Side-chain edits to a minibinder against a cyanobacterial methylmalonic aciduria and homocystinuria type D protein

The starting design is a 66-residue minibinder that rests two strands, a loop and a helix against a methylmalonic aciduria and homocystinuria type D protein from Cyanobacteriota, possibly a single domain of it. All structures and outcomes here are a computational model's reading of the interface, and none is a laboratory measurement.

Target sequence: MARVKPMGVVNSTDSEQIQYAIHPPSAYVLSHLGQLLPDWSVTASSMLLVLQRSPCALFDRTPQTEANKNRLRTQFLELGLHFAAILRDRGYAAEVFDPKTGLPMLSSPGALVLDDVAIARAVLGYATLNHGNCSILLHPTWGSAVYPSTLISSAPCYVLAEIVNRSVGK

Starting binder sequence: EEIGTDPDGVRYLRYPERVRRRSSADGSPTSREEDFYLYFDPDATPEDIAQIEALALRVLAPYVRQ

Computed backbone of the complex, before any changes:
């Protein structure tokens, strides 16, 4: 189903401070997997997008916005590495992309970095504001106060969803 | 407004106002007026585009010069 909205979206609170979206790999990821993750010997079968709400708009580049991004980056890396460990223990490949650099945390970097905003646009259908190489994700309710992050795995979507739901829904 | 399509088929329009964006995280503060382009789903309906434009307006309003 080519236009299916994200499966397994799990909100952790009514305030919607964090959203999880599980989706088959985008065409971009499939086409460039070897350049993104040169050490992988398997294909990607799922992606986890984590969207975190920022306490402030992330439009300007100020010490405050950079500090908020850094805090949200740390939070994602903790969650993502936890999920990746579970996936790897079950025999799947899993990779967490550093939202700051677009480079993999657990394997050798390739020639391409991953653009979390472009992934979110392609997968979730959200709009972006673009200027040159700068791209800003527009969340339907959070506006520019959104921090997107990505994990990619060889596990099927339903396996990834089970892991995420058990870890954050309870 | 004018709707374009990039080489990858992604639809966009130019936001009609010049937008001032600050950058001070790396030392000396700078502020530049820039043209922003609103990119959206190729399947977006006219209603979707209107909603996306309204969202962009709310996000950019603090940064548009009067």
């Amino acid at each position: 189903m080519a236009r299916v909205k994200p499966m397994g979206v799990v909100n952790s609170t009514d305030s919607e401070q964090i959203q999880y979206a599980i989706h088959p790999p985008s065409a971009y990821v499939l086409s460039h997997l070897g350049q993104l993750l040169p050490d992988w010997s398997v294909t990607a079968s799922s992606m986890l997008l984590v969207l975190q709400r920022s306490p402030c708009a992330l439009f300007d580049r100020t010490p405050q916005t950079e500090a908020n991004k850094n805090r949200l980056r740390t939070q994602f890396l903790e969650l993502g590495l936890h999920f990746a460990a579970i996936l790897r223990d079950r025999g799947y490949a899993a990779e967490v992309f550093d939202p700051k650099t677009g480079l993999p945390m657990l394997s050798s970097p390739g020639a391409l970095v991953l653009d979390d905003v472009a992934i979110a646009r392609a997968v979730l259908g959200y709009a972006t504001l673009n200027h040159g190489n700068c791209s800003i994700l527009l969340h339907p309710t959070w506006g520019s106060a959104v921090y997107p992050s990505t994990l990619i795995s060889s596990a099927p979507c339903y396996v990834l969803a089970e892991i995420v739901n058990r870890s954050v829904g309870k | 407004e004018e709707i374009g399509t990039d080489p990858d088929g992604v639809r966009y329009l130019r936001y009609p106002e010049r937008v001032r964006r600050r950058s001070s995280a790396d030392g000396s503060p700078t502020s530049r007026e820039e043209d922003f382009y609103l990119y959206f789903d190729p399947d977006a309906t006219p209603e979707d585009i209107a909603q996306i434009e309204a969202l962009a307006l709310r996000v950019l309003a603090p940064y548009v010069r009067q």

Binder residues 21–25, running from the third strand into a loop, follow the target loop F59–R61, largely through backbone hydrogen bonds. In the binder's fourth strand, Y37 and Y39 pair backbone to backbone with target N130 and T128. The binder helix lays I52, L55, V59, L60 and Y63 over a mostly nonpolar surface comprising target F59, A127, L129 and L138. Below, residues belong to the binder unless marked as the target's, and each trial is built on and compared with the incumbent, the best design so far.

Trial 1 makes A25→H and R58→Y, and flags a predicted affinity loss. Loop residue A25 sits against target R61, T62 and E66, whereas R58, in the helix, only grazes target P140. Histidine may be too bulky for the alanine's niche, but the variant cannot be placed reliably, so its contacts are unknown.

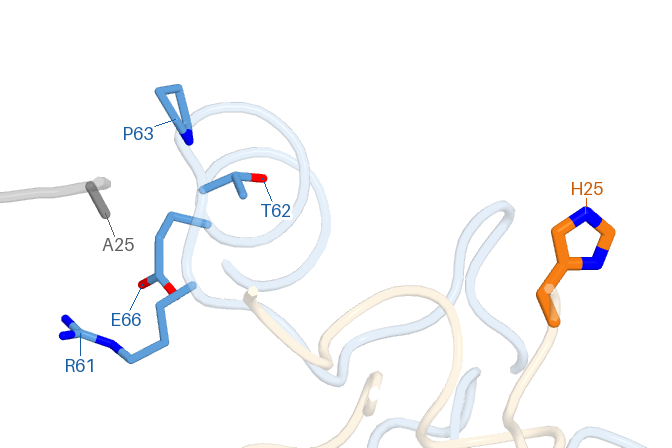
A25→H laid onto the earlier pose near target R61, T62, P63 and E66, with the old side chain gray, the new one orange and target residues blue. These views use one predicted model apiece and draw its polar contacts as dashes; the description keeps to bonds found in a majority of the models.

In trial 2, upon Y63→H and R65→V, the complex is predicted to form more readily. The smaller ring at helix position 63 keeps the contact with target F59 and gives up that with target D60. Loop position 65 makes no lasting contact as either residue, and V10 leaves target R121. These changes do not explain the gain. Both edits are carried forward in the new incumbent.

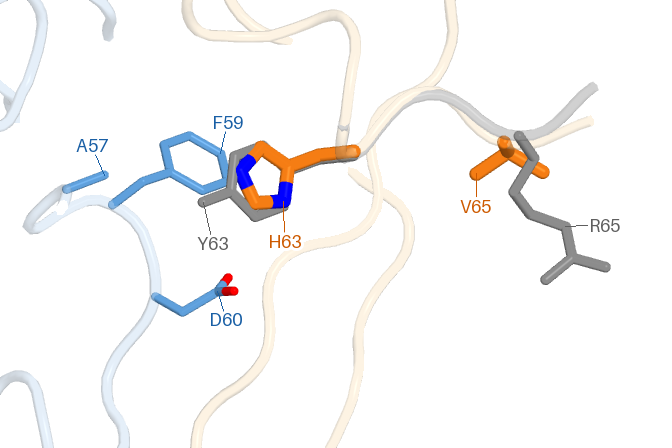
Y63→H and R65→V, with target A57, F59 and D60.

Trial 3 enters F36→H and I52→Q, with a computed effect that is strongly unfavorable for binding. In the fourth strand, H36 still touches target F59 and H131 but loses target L129 and N130. Q52 stays on target A127 and adds a hydrogen bond to the backbone of target G125. A smaller, more polar ring at 36 may cover the surface less well, though this trial cannot separate the edits.

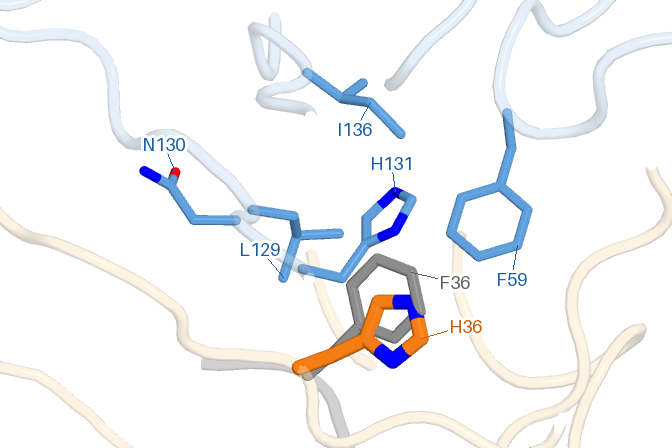
F36→H, with target F59, L129, N130, H131 and I136.

With P62→N and Q66→E in trial 4, the binder is expected to bind much less tightly. Neither P62, late in the helix, nor the terminal Q66 has a persistent contact in the incumbent. The variant yields no trustworthy pose, leaving the cause open.

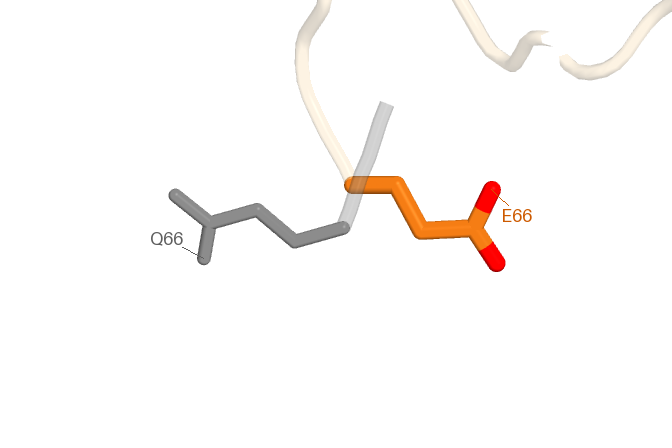
Q66→E, with no target residue close enough to draw.

Trial 5 makes D41→A and I52→Q, and flags a large predicted affinity gain. Loop residue D41 only brushes target G125, whereas A41 settles against both target G125 and R121. Q52 again bonds to the target G125 backbone while touching target A127. L38 gains target A127, Y39 gains target R121 and R21 gains target H131, although E34 and F36 each shed a contact. Removing a carboxylate may let the loop lie closer while glutamine satisfies an exposed backbone group. Since I52→Q also appears in trial 3, its benefit, if any, depends on context. This variant becomes the incumbent, with both edits retained.

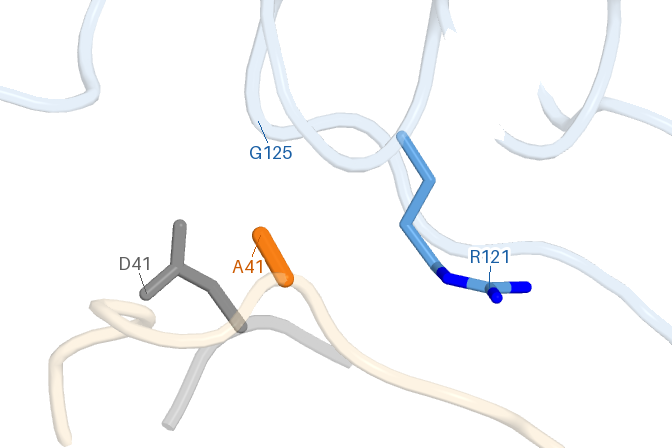
D41→A, with target R121 and G125.

In trial 6, upon P62→N and Q66→E in the new incumbent, the complex is predicted to form far less readily. Neither position engages the target before or after. H63 gains a hydrogen bond to target D60, but V19 and R21 lose hold of target F59. The effect appears indirect, perhaps through a change in how the helix ends.

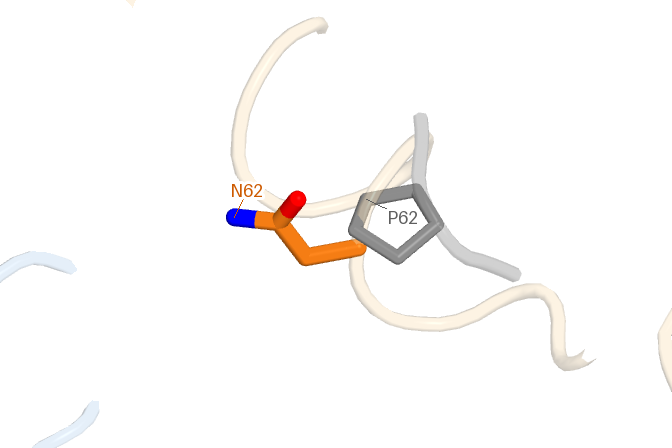
P62→N, with no target residue within drawing range.

Trial 7 enters V64→R and Q66→E, and the modelled effect on binding is strongly unfavorable. Both tail positions remain free of the target, yet R22 loses its salt bridge to target D60, and A25 its backbone bond to target R61 and its contact with target T62. All three variants containing Q66→E fare much worse, which casts suspicion on the added negative charge without isolating it.

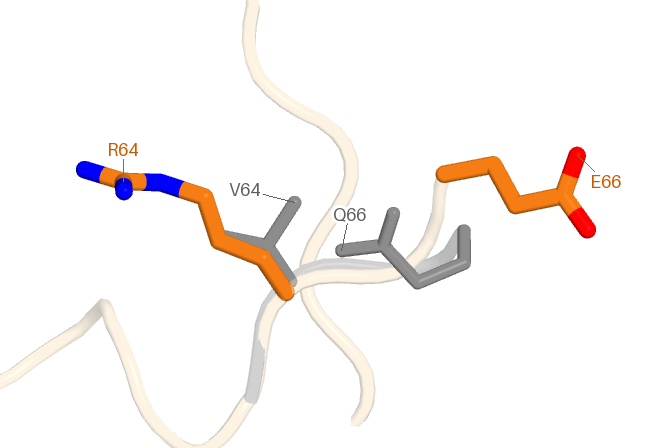
V64→R and Q66→E, with no target residue near enough to show.

With F36→H and V64→R in trial 8, the binder is expected to bind less tightly. H36 keeps the phenylalanine's contacts with target F59 and H131, R64 makes no lasting contact, and E34 gains a hydrogen bond to target H131. The contacts offer no clear reason for the decline.

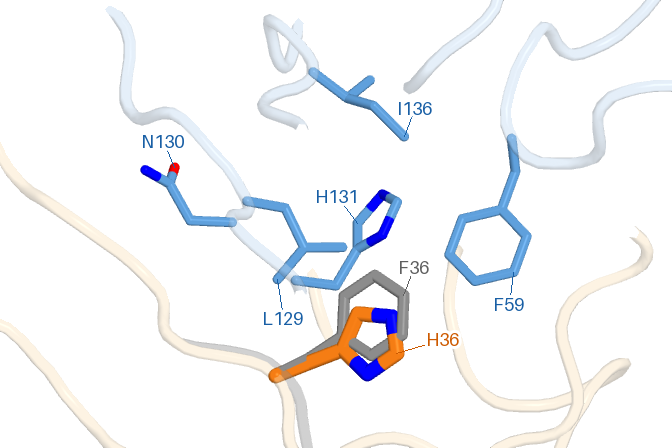
F36→H, beside target F59, L129, N130, H131 and I136.

Trial 9 makes S23→P and L38→A, and flags a large predicted affinity loss. In the fourth strand, L38 covers target A127 and L129, while alanine only skims target T128 and L129. In the third strand, proline loses the serine's slight contact with target R61, and neighboring S24 loses its backbone bond to that residue. Lost nonpolar bulk and a constrained backbone are both plausible causes.

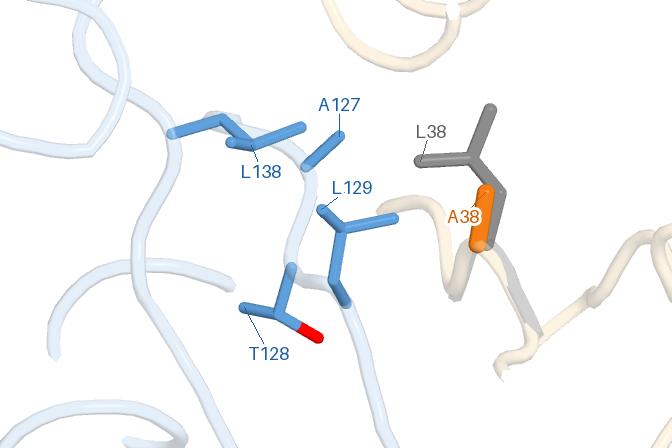
L38→A, with target A127, T128, L129 and L138.

In trial 10, upon S24→H and A41→T, the complex is predicted to form far less readily. H24 keeps its backbone bond to target R61 and reaches target T62 and P63, but A25 loses its hold on target R61 and T62. T41 touches target R121 and G125, as alanine does. The added ring may gain its contacts by displacing its loop neighbor.

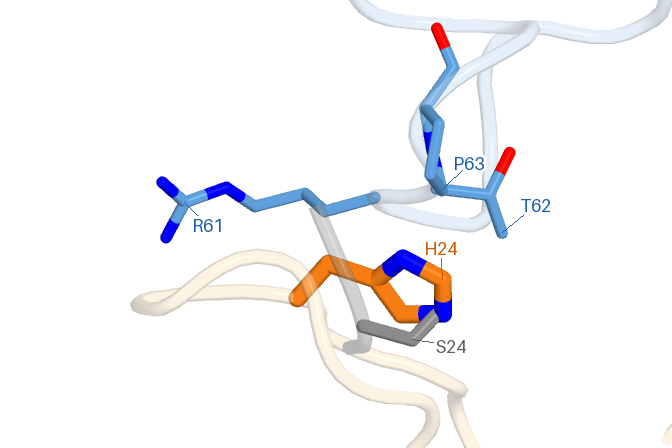
S24→H, with target R61, T62 and P63.

Trial 11 enters A25→K and E34→R, with a computed effect that is unfavorable for binding. K25 keeps none of the alanine's contacts with target R61, T62 and E66. In the fourth strand, R34 turns a glancing contact with target H131 into a backbone hydrogen bond, but V19 and R21 leave target F59. Together with trial 1, this suggests that position 25 has little room for a large side chain.

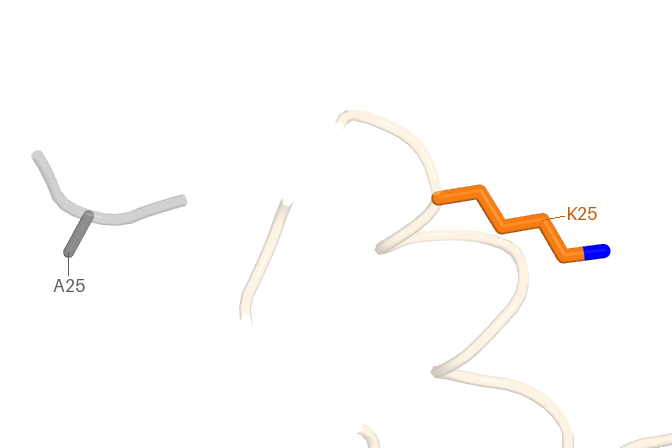
A25→K, with the old binder laid onto the new pose and no target residue close enough to draw.

With R20→N and D26→S in trial 12, the binder is expected to bind much less tightly. R20, in the third strand, lightly touches target F59 and D60, and D26, in the loop, lightly touches target R61. Neither replacement keeps these contacts, and V19 and R21 lose target F59. The original charges complement target D60 and R61 and may help position this segment.

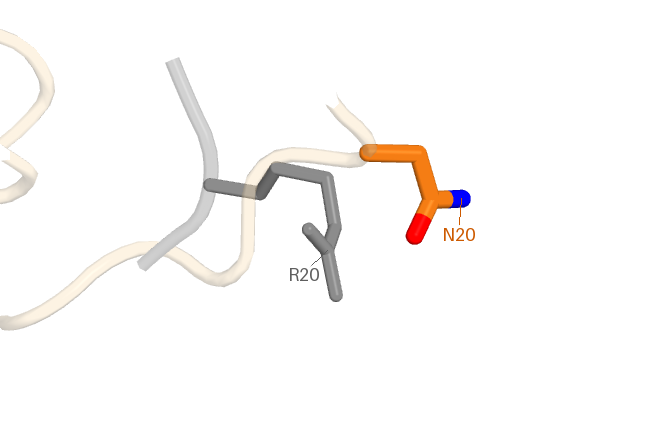
R20→N, with the old binder laid onto the new pose and no target residue in drawing range.

Trial 13 makes F40→L and A56→G, and flags a large predicted affinity loss. F40, in the fourth strand, lies at the fringe of target R121 and A127, and A56, in the helix, at the fringe of target L129 and L138. No dependable pose emerges. Glycine tends to destabilize helices and leucine fills less space than phenylalanine, so the binder's own fold may suffer.

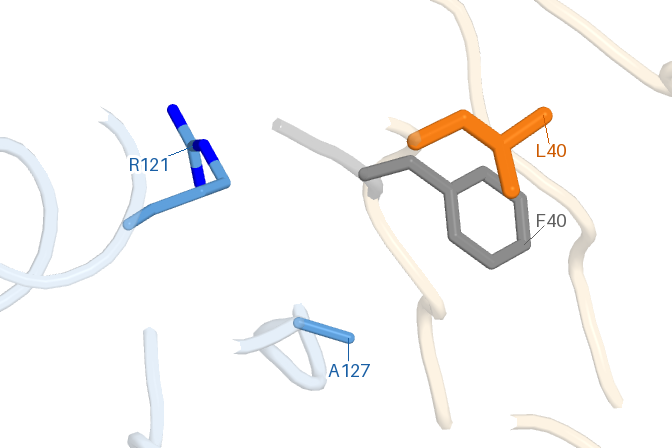
F40→L laid onto the earlier pose, with target R121 and A127.

In trial 14, upon D35→T and F36→T, the complex is predicted to form about as readily. T35 remains marginal near target N130 and H131, and T36 gives up the ring's packing on target F59 and H131. V19 gains target H131 and R21 gains target C134, while Y39 and A41 lose target R121. Threonine suits strands, and the new contacts may offset the lost ones, so a ring at 36 appears dispensable in this pairing. The incumbent is kept.

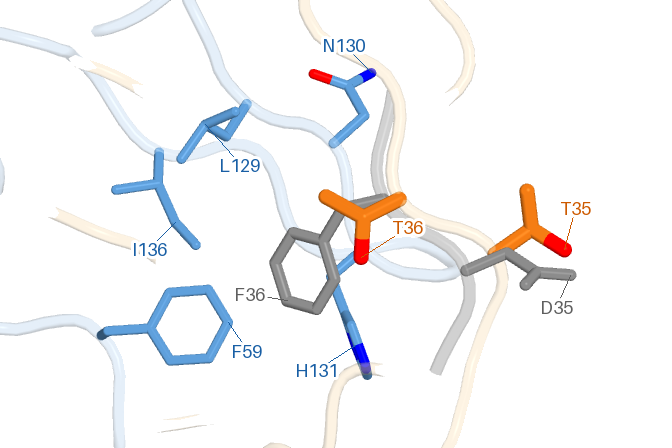
F36→T and D35→T, with target F59, L129, N130, H131 and I136.

Trial 15 enters S23→K and A56→L, and the modelled effect on binding is strongly unfavorable. L56 packs against target L129 and L138, which alanine barely reaches. However, K23 has no lasting contact with target R61, and V19 and R21 lose target F59. Leucine may wedge the helix outward, or lysine may be repelled by target R61.

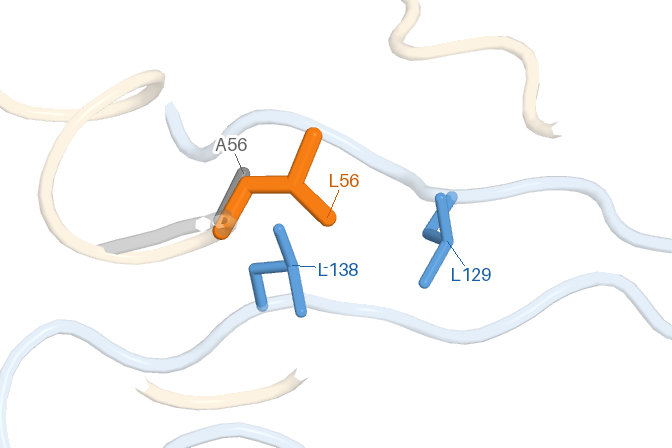
A56→L, with target L129 and L138.

With S23→Y and Y39→R in trial 16, the binder is expected to bind less tightly. Y23 lies against target R61, but A25 loses its packing and backbone bond there. R39 preserves the strand pairing with target T128 and the contact with target N130, yet puts a positive charge beside target R121, where tyrosine packs. Repulsion probably contributes.

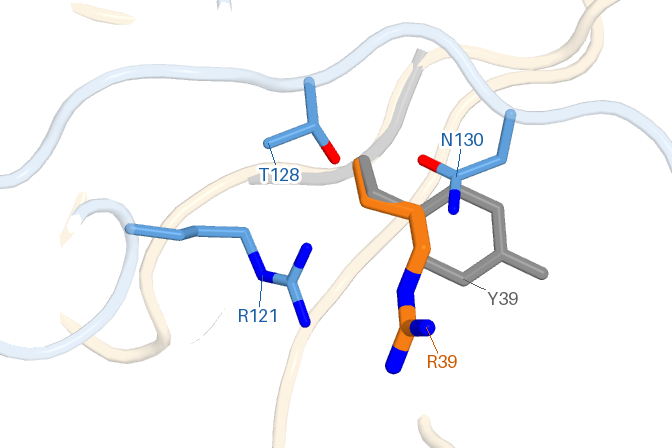
Y39→R, with target R121, T128 and N130.

Trial 17 makes R21→Y and A56→K, and flags a large predicted affinity loss. Y21 still touches target F59 but lacks the arginine's hydrogen bond to its backbone and the contact with target H131. R22 also loosens from target D60. K56 reaches target L129, bringing a charged side chain to a nonpolar patch. Either edit could be responsible.

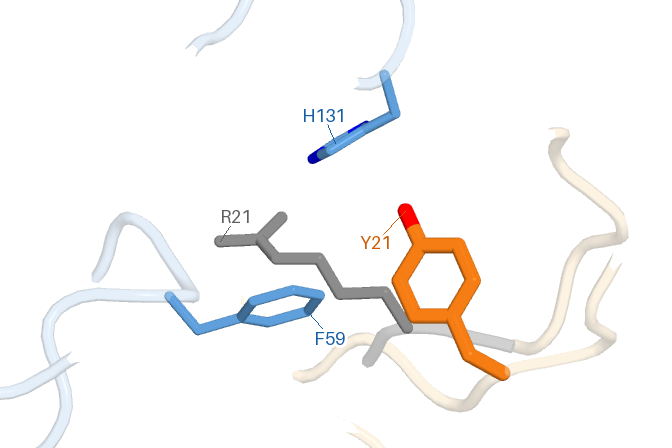
R21→Y, with the old binder laid onto the new pose, beside target F59 and H131.

In trial 18, upon E34→N and Y39→H, the complex is predicted to form far less readily. N34 gains a backbone hydrogen bond to target H131, and H39 keeps the tyrosine's contacts while adding a hydrogen bond to target N130. Meanwhile V19 and R21 lose target F59, which may outweigh these local gains.

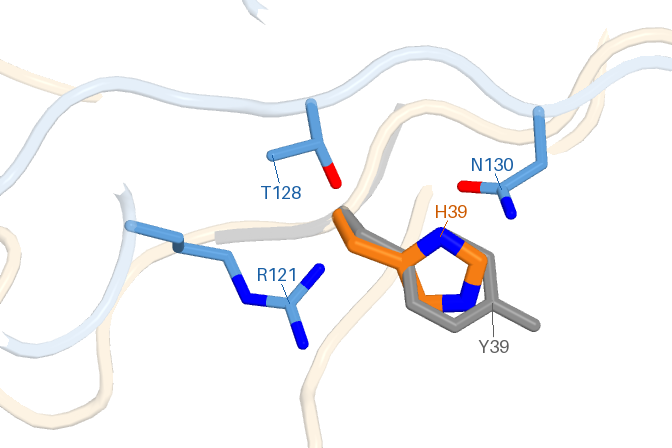
Y39→H, with target R121, T128 and N130.

Trial 19 enters R20→L and F36→D, with a computed effect that is unfavorable for binding. L20 moves onto target H131, and D36 hydrogen bonds to the same residue. Target F59 loses its packing with position 36, V19 and R21, and the extra contacts at target H131 apparently do not compensate.

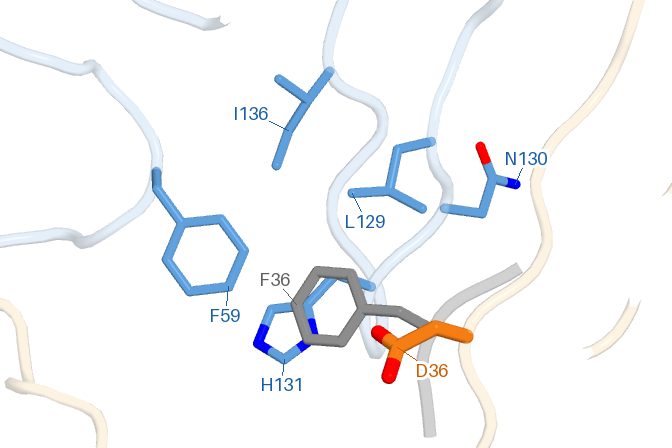
F36→D, with target F59, L129, N130, H131 and I136.

The best design overall is that of trial 5, carrying D41→A, I52→Q, Y63→H and R65→V. Its interface is modelled with confidence, and it is predicted to bind far better than the starting design.

Final binder sequence: EEIGTDPDGVRYLRYPERVRRRSSADGSPTSREEDFYLYFAPDATPEDIAQQEALALRVLAPHVVQ

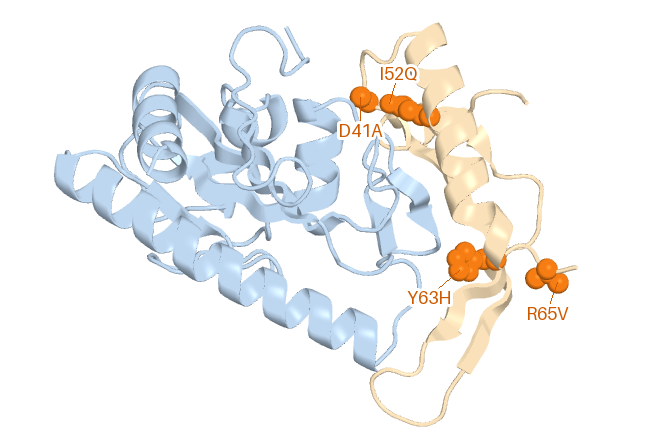
The final complex, with the target pale blue, the binder pale orange and the side chains that differ from the start as orange spheres.

Because every trial pairs two edits, preferences at single positions remain inferences. The predictions favor a binder that surrounds target F59, here with V19, R21, F36, L60 and H63; loss of the V19 and R21 contacts recurs among the poorer variants. Along the adjoining target loop they favor arginine at 21 for the backbone hydrogen bond, arginine at 22 opposite target D60, and small residues at 23–25 that let the backbone follow target R61.

On the other side of the site, the predictions favor strand pairing through positions 37 and 39 with target N130 and T128, and aliphatic side chains at 38, 55, 59 and 60 over target A127, L129 and L138, with alanine kept at 56. Near target R121 and G125 they favor tyrosine at 39, alanine at 41 and a hydrogen-bonding glutamine at 52. They argue against bulk at 24 and 25, positive charge beside target R121, the tail changes that include glutamate at 66, and new contacts with target H131 gained while V19 and R21 leave target F59.